# A nanobody against a fungal ubiquitin-like domain

A tyrosine stands out from a helix of the target, a ubiquitin-like domain-containing protein from Diaporthales. Charged residues flank it, and a β-strand runs alongside.

Target sequence: MSPYRQEDRPPTGQQRPEAPARPEQLTVKVTDNNNNETLFKVKRSTKLGKLMVYFCERQGKVLDSVRFLLDGKRVQPTDTPDTLEMEDGDTLEVHQEQQGGSG

Starting nanobody: QVQLQESGGGLVQAGGSLRLSCAASGGDFDFLTMAWFRQAPGKAREFAAGIRTDDGSTDYEDSVKGRFTISRDNAKNTMYLQMNSLKPEDTAVYYCAASDLSPSEHVKRPSLYDYWGKGTQVTVSS

A model of the two together, with the target as the first chain:
Amino acid sequence: MSPYRQEDRPPTGQQRPEAPARPEQLTVKVTDNNNNETLFKVKRSTKLGKLMVYFCERQGKVLDSVRFLLDGKRVQPTDTPDTLEMEDGDTLEVHQEQQGGSG
Amino acid sequence: QVQLQESGGGLVQAGGSLRLSCAASGGDFDFLTMAWFRQAPGKAREFAAGIRTDDGSTDYEDSVKGRFTISRDNAKNTMYLQMNSLKPEDTAVYYCAASDLSPSEHVKRPSLYDYWGKGTQVTVSS
Repeated sequence: MSPYRQEDRPPTGQQRPEAPARPEQLTVKVTDNNNNETLFKVKRSTKLGKLMVYFCERQGKVLDSVRFLLDGKRVQPTDTPDTLEMEDGDTLEVHQEQQGGSG
Repeated sequence: QVQLQESGGGLVQAGGSLRLSCAASGGDFDFLTMAWFRQAPGKAREFAAGIRTDDGSTDYEDSVKGRFTISRDNAKNTMYLQMNSLKPEDTAVYYCAASDLSPSEHVKRPSLYDYWGKGTQVTVSS
């Protein structure tokens, strides 16, 4: 989903809410394959690294031993909801890193 | 950048009360997860009380439950710690801490907080 807003507001005034406007704060769900889940409220400008560290510590995981995915794409600690174009309620999936990947 | 300033510390006799304040500036106070930590001489900095931004729920270290009350006033950008029935064991430097992260549970590890006040001394005499 593209978060970029290129359209102007409707010229007829406020007949409809500004539904395309992005909330300043959103809920991010973080889940792993063991049904461990934590919800976070974060600002769109908040770097996700602290969220990633927190989830790992709560679950007894080492941060470098897992990867966080948004729609299959890897999230970096310096990413924000804005840089990832996240929407309210988006889910980060936590997976074990593949360390011996030669076959 | 968030700046935090504690006040309200001091010397009090056992059984007495103090109210600590933590004034925040330079940030979006309504989105901050905030907590009080304390550090007694020779000990690690430890969680004392926390308050969640989304529902105002509170949590307390077992040794202060029933005696301490954390609260916040978003209109004044200030967090408070009401400390009643103080004991000599409560003697410590008290720090307010804040994070841009607001999980669905309370954050008790100091390393997960980005912003810290300079601390205020609380001394409880026998």

Every structure here is computed, and each effect on binding is a judgement from how a structure prediction model rates the interface, not a measurement. Numbering is sequential along each chain, with no antibody scheme.

The tyrosine is the target's Y54, sharing its helix with K50, L51, E57 and R58, while the strand carries T38 to K43. All swaps are in the binder, in CDR3 unless noted. Each variant is made from and compared with the working design, initially the starting nanobody.

## 1. P103W and E105M

Binder P103 rests against the target's F40 and Y54, while E105 hydrogen-bonds to Y54 and forms a salt bridge with R58. With both swapped, the variant comes out far behind in the prediction. The model cannot place it reliably, so neither the new contacts nor the swap responsible can be identified.

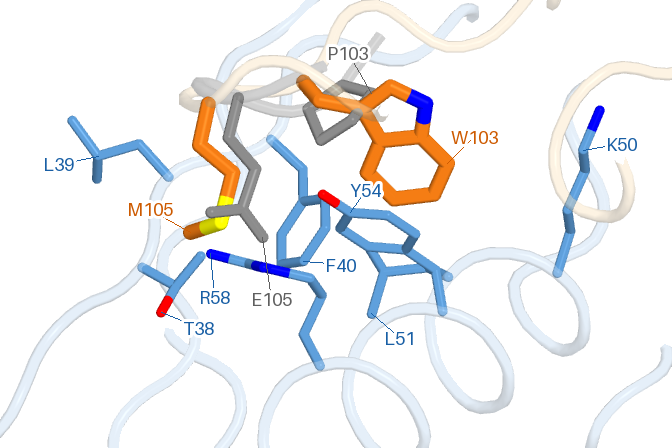
P103W and E105M near target F40, Y54 and R58, with old side chains gray, new ones orange and target residues blue. In every panel, a dashed line is a polar contact in that particular model; only those that persist from model to model count as bonds in the text.

## 2. S102H and R109S

S102 pairs backbone to backbone with target K41, and R109 forms a salt bridge with target E57. Predicted affinity is higher, and this variant becomes the working design.

H102 keeps the backbone bond, while S109 only grazes the helix. Binder E105 loses its bonds to Y54 and R58, but binder H106 gains a backbone hydrogen bond to Y54, and F31 in CDR1 meets target K41 and V42. The benefit may come from this resettling.

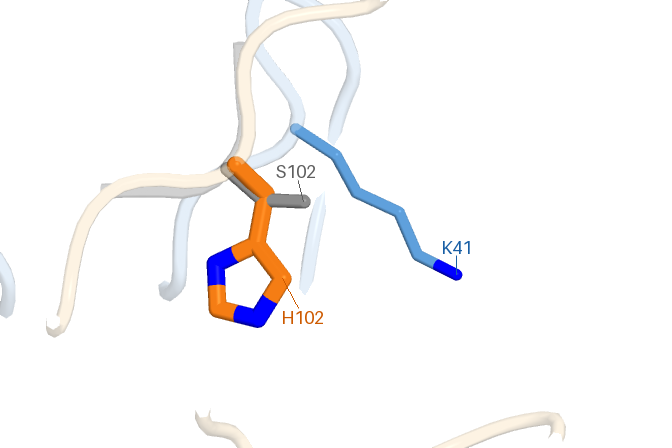
S102H beside target K41.

## 3. E105D and H106T

E105 now only brushes target E37, whereas H106 hydrogen-bonds to target Y54 and R58. The variant is more likely to bind, by the model, and both swaps are kept.

D105 lies against target T38 and Y54, hydrogen-bonds to Y54 and restores the salt bridge with R58. T106 makes little contact, and binder S111 gains a hydrogen bond to target E57. The shorter acid plausibly fits between strand and helix better, though its effect is not isolated.

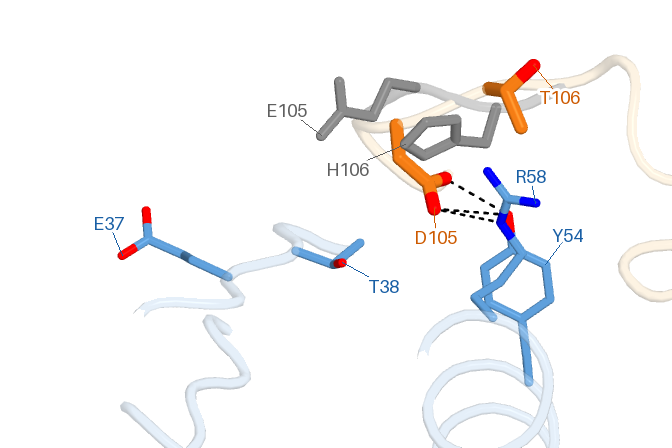
E105D and H106T with target E37, T38, Y54 and R58.

## 4. D105K and T106E

D105 links target T38, Y54 and R58, while T106 sits loosely by the latter two. This pair comes out behind in the prediction. K105 hardly reaches the target, although E106 takes over the R58 salt bridge and bonds to Y54 through its backbone. Moving the acid along apparently cannot make up for a lysine at 105, near the positive R58.

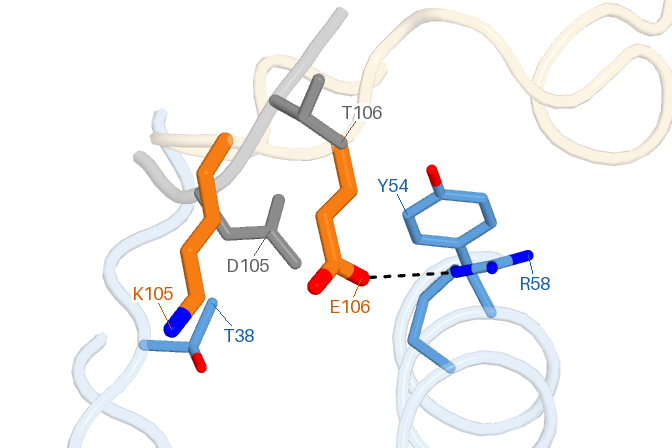
D105K and T106E with target T38, Y54 and R58.

## 5. P103V and S111L

P103 touches the target's F40 and Y54 rings, and S111 hydrogen-bonds to target E57. Predicted affinity is lower after the swaps. V103 touches the same rings, while L111 leans on Y54 and E57 without the hydrogen bond. Losing that bond, or proline's restraint on the loop, could explain the drop.

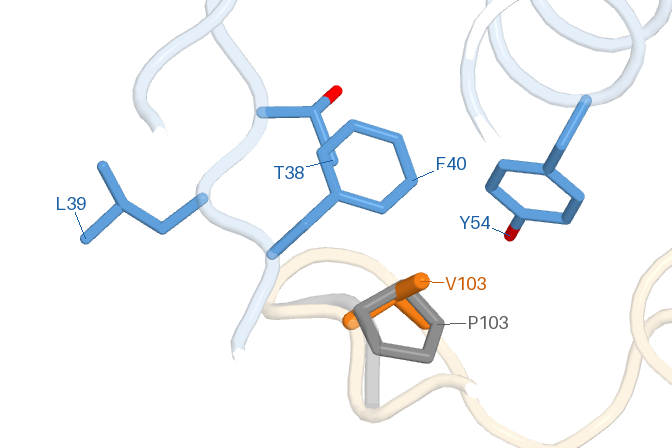
P103V beside target T38, L39, F40 and Y54.

## 6. S109G and S111W

S109 skims target E57 and R58, and S111 supplies the hydrogen bond to E57. By the model, this variant is less likely to bind. G109 makes no lasting contact, and W111 exchanges E57 for a place against target Y54. Bulk seems a poor substitute for the hydroxyl, though glycine may also loosen the loop.

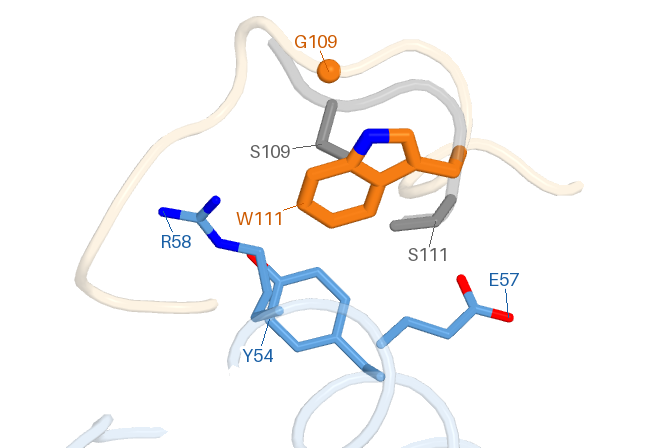
S109G and S111W near target Y54, E57 and R58.

## 7. H102Y and L112K

H102 holds the backbone bond to target K41, and L112 lies against target Y54. In the prediction the variant falls far behind, with no dependable binding arrangement. Putting a charge in place of leucine beside the ring may be costly, but the new tyrosine could also be responsible.

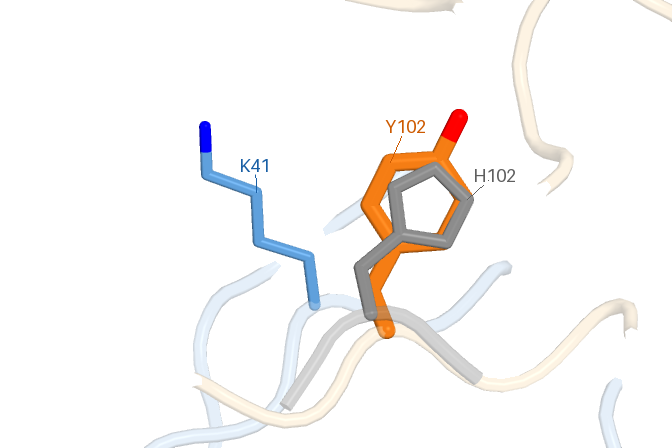
H102Y beside target K41.

## 8. D30N and H102S

D30, in CDR1, has no consistent partner, while H102 both touches target K41 and bonds to its backbone. The variant comes out ahead in the prediction and becomes the working design.

N30 gains a backbone hydrogen bond to target K43. The restored S102 keeps the K41 bond, so that interaction does not need histidine. The new CDR1 contact may account for the gain, though the swaps are not separated.

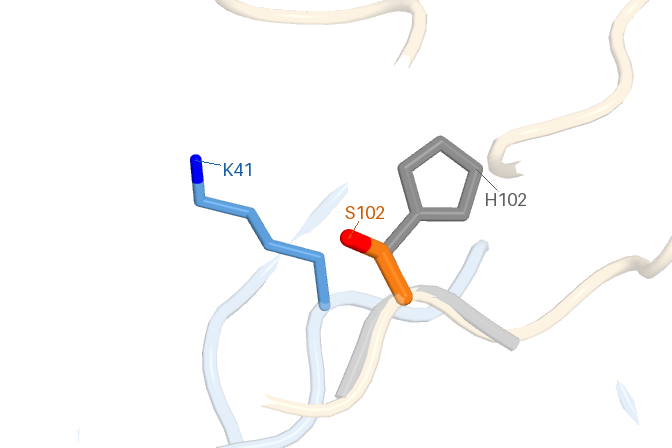
H102S beside target K41.

## 9. L101I and L112P

L101 nestles among target F40, K50 and L51, and L112 covers part of target Y54. Predicted affinity is much lower. I101 gives up L51 but reaches target V42 and Y54, P112 still meets Y54, and binder T106 loses its contact with R58. These modest changes hardly explain so large a drop; proline may strain the loop.

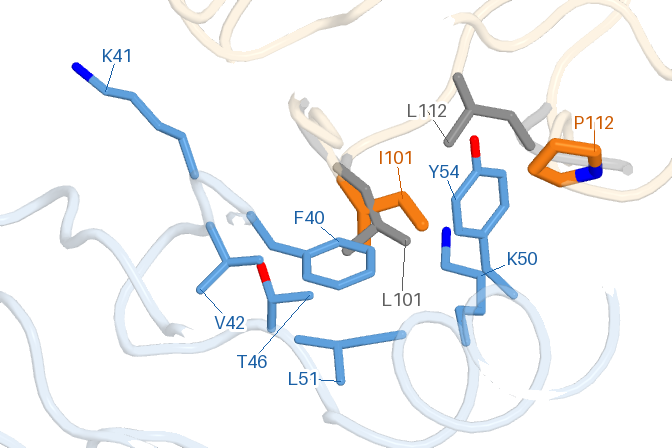
L101I and L112P among target F40, V42, K50, L51 and Y54.

## 10. S102R and L112I

S102 contributes its backbone bond to target K41, and L112 its contact with target Y54. The model finds this variant far less likely to bind. Both interactions survive, but R102 brings a positive charge close to K41. Repulsion is a plausible cause, as is a poorer fit of the branched isoleucine.

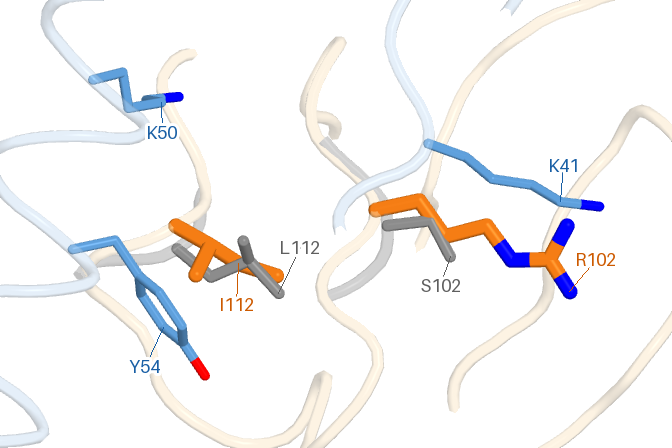
S102R and L112I with target K41, K50 and Y54.

## 11. P103L and D105W

P103 sits against target F40 and Y54, near D105 with its bonds to Y54 and R58. Swapping both leaves the variant far behind in the prediction, and its position on the target is uncertain. As in variant 1, larger nonpolar residues replace proline and acid together, probably crowding the site while removing its polar bonds.

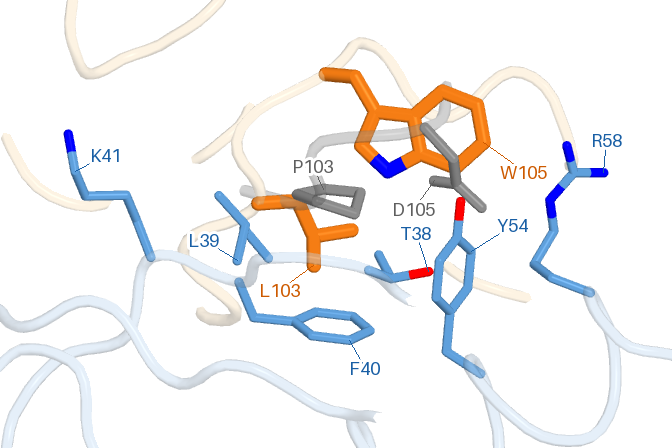
P103L and D105W near target F40, Y54 and R58, with the variant laid onto the earlier design's pose.

## 12. T106L and S109E

In the working design, T106 now bonds to target Y54 through its backbone and rests against R58, while S109 brushes Y54 and E57. Predicted affinity drops sharply. Neither new residue holds on to the target, and binder D105 loses Y54, which binder V107 touches instead. The loop seems to shift, perhaps through leucine's shape or a glutamate unwelcome near E57.

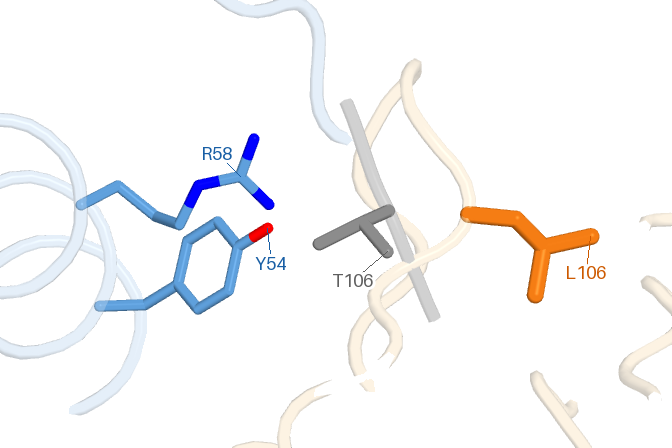
T106L near target Y54 and R58.

## 13. P103M and S111F

P103 contacts target F40 and Y54, and S111 now hydrogen-bonds to target K50 as well as E57. This variant is much less likely to bind, by the model. M103 extends to target R58 and F111 lies against target V53 and Y54, but the serine's bonds vanish, as do those from binder D105 and T106 to Y54. Added nonpolar contact apparently fails to repay the lost polar network.

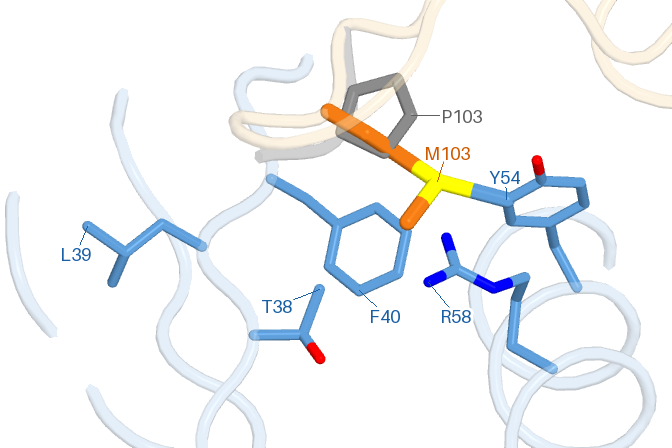
P103M near target F40, Y54 and R58.

## 14. L101N and S104A

L101 occupies the patch formed by target F40, K50 and L51, while S104 bonds to the backbone of target L39 through both its own backbone and its hydroxyl. The prediction puts the variant far behind and offers no trustworthy placement. A polar amide likely suits that greasy patch poorly, though the missing hydroxyl may contribute.

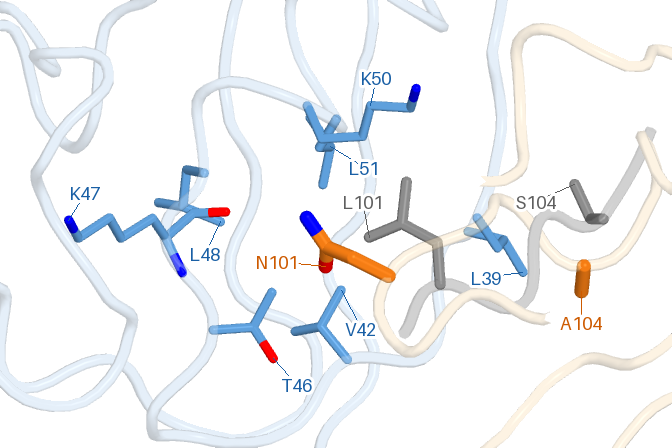
L101N and S104A near target L39, K50 and L51, with the variant laid onto the earlier design's pose.

## 15. S111T and D114Y

S111 bonds to target K50 and E57, and D114 forms a salt bridge with K50. Predicted affinity is about the same, and the working design stays. T111 touches E57 without bonding, Y114 hydrogen-bonds to the K50 backbone, and binder D100 takes over the salt bridge. These replacements may offset the losses.

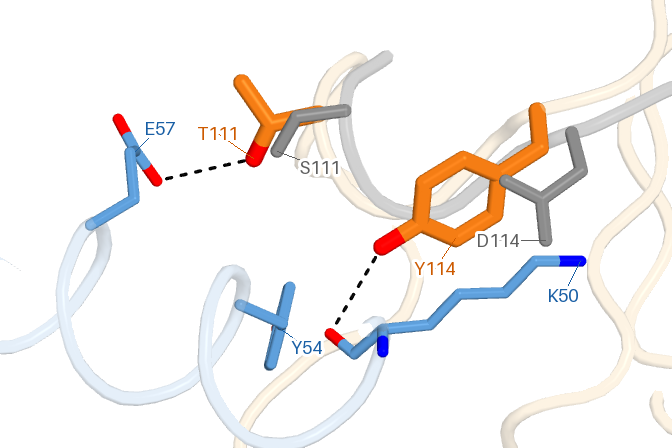
S111T and D114Y with target K50, Y54 and E57.

## 16. N30Y and S104G

N30 in CDR1 has a backbone bond to target K43, and S104 grips the backbone of target L39. The variant comes out roughly level in the prediction and is not adopted. Y30 keeps the K43 bond and adds contact with target R22 and P23, while G104 retains backbone pairing with L39. The hydroxyl at 104 thus appears dispensable, unless the tyrosine compensates.

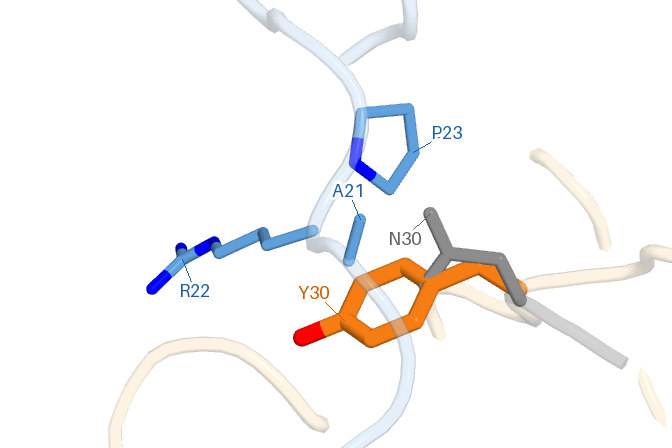
N30Y near target A21, R22 and P23, with the old binder laid onto the new pose.

## 17. L101I and S102N

L101 touches target F40, K50 and L51, and S102 pairs with target K41. By the model, the variant is about as likely to bind, so neither swap is kept. I101 retains those partners and adds target V42 and Y54, while N102 preserves the backbone bond. Isoleucine's tolerance here points to L112P as the likelier problem in variant 9.

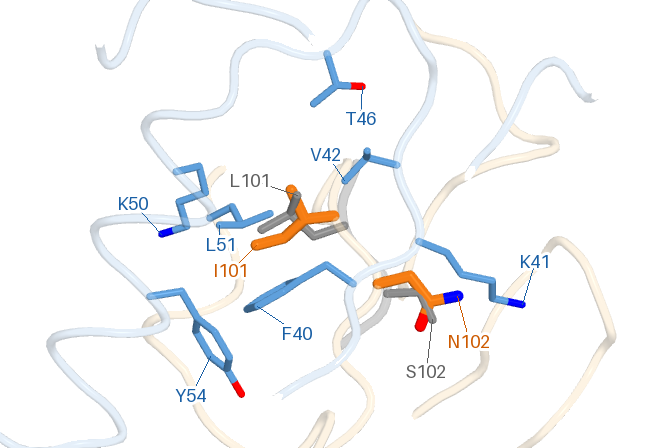
L101I and S102N among target F40, K41, K50, L51 and Y54.

## 18. D105E and T106I

D105 and T106 both engage target Y54 and R58, and D105 also touches T38. Predicted affinity is far lower. E105 keeps only the R58 salt bridge, I106 drifts out of contact, and binder S104 loses its side-chain bond to target L39. Charge alone seems insufficient: the acid's length, its neighbour's shape, or both may matter.

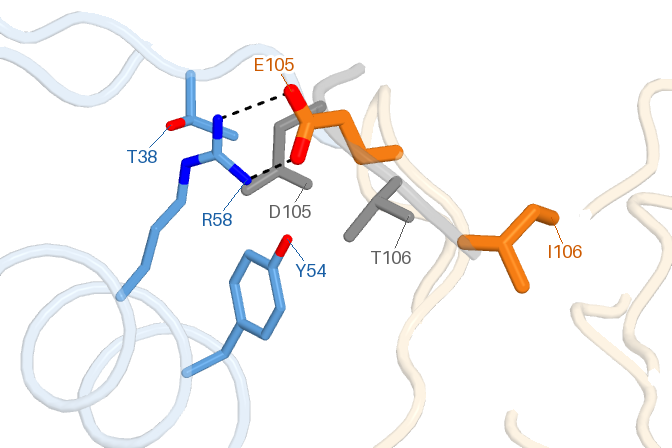
D105E and T106I with target T38, Y54 and R58.

## What this target wants from a binder

The best design is variant 8, which carries D30N, E105D, H106T and R109S and comes out far ahead of the start in the prediction.

Final nanobody: QVQLQESGGGLVQAGGSLRLSCAASGGDFNFLTMAWFRQAPGKAREFAAGIRTDDGSTDYEDSVKGRFTISRDNAKNTMYLQMNSLKPEDTAVYYCAASDLSPSDTVKSPSLYDYWGKGTQVTVSS

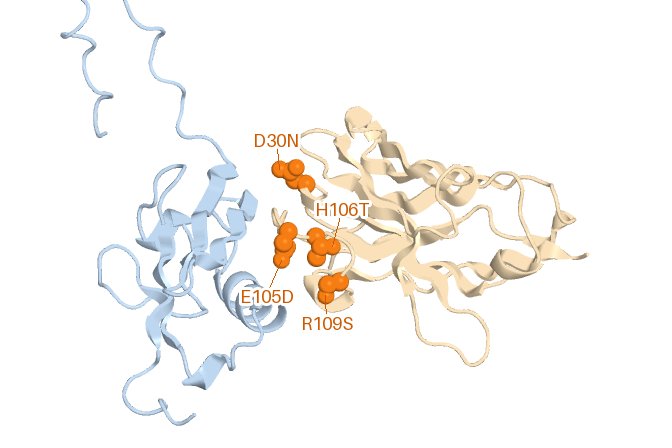
The final complex, with the target pale blue, the binder pale orange and side chains that differ from the start as orange spheres.

The predictions favor a CDR3 that pairs with the target's strand and wraps around its Y54, although paired swaps make each position's preference an inference. Binder positions 102 and 104 bond to the backbones of target K41 and L39, and serine suits both. The nonpolar contacts call for leucine or isoleucine at 101, proline at 103 and leucine at 112.

Along the helix, the model prefers aspartate at 105 for target Y54 and R58, threonine at 106, and a small hydroxyl-bearing residue at 111 near target E57. Acids complement the target's lysines: binder D114 meets K50, D100 meets K43, and D54 in CDR2 meets K41. In CDR1, position 30 adds a backbone bond to K43 as either asparagine or tyrosine.

The predictions argue against positive charge at 102 or 105, a polar residue at 101, replacing P103 or L112, and large nonpolar side chains at 105, 106 or 111, where hydrogen bonds appear worth more than bulk.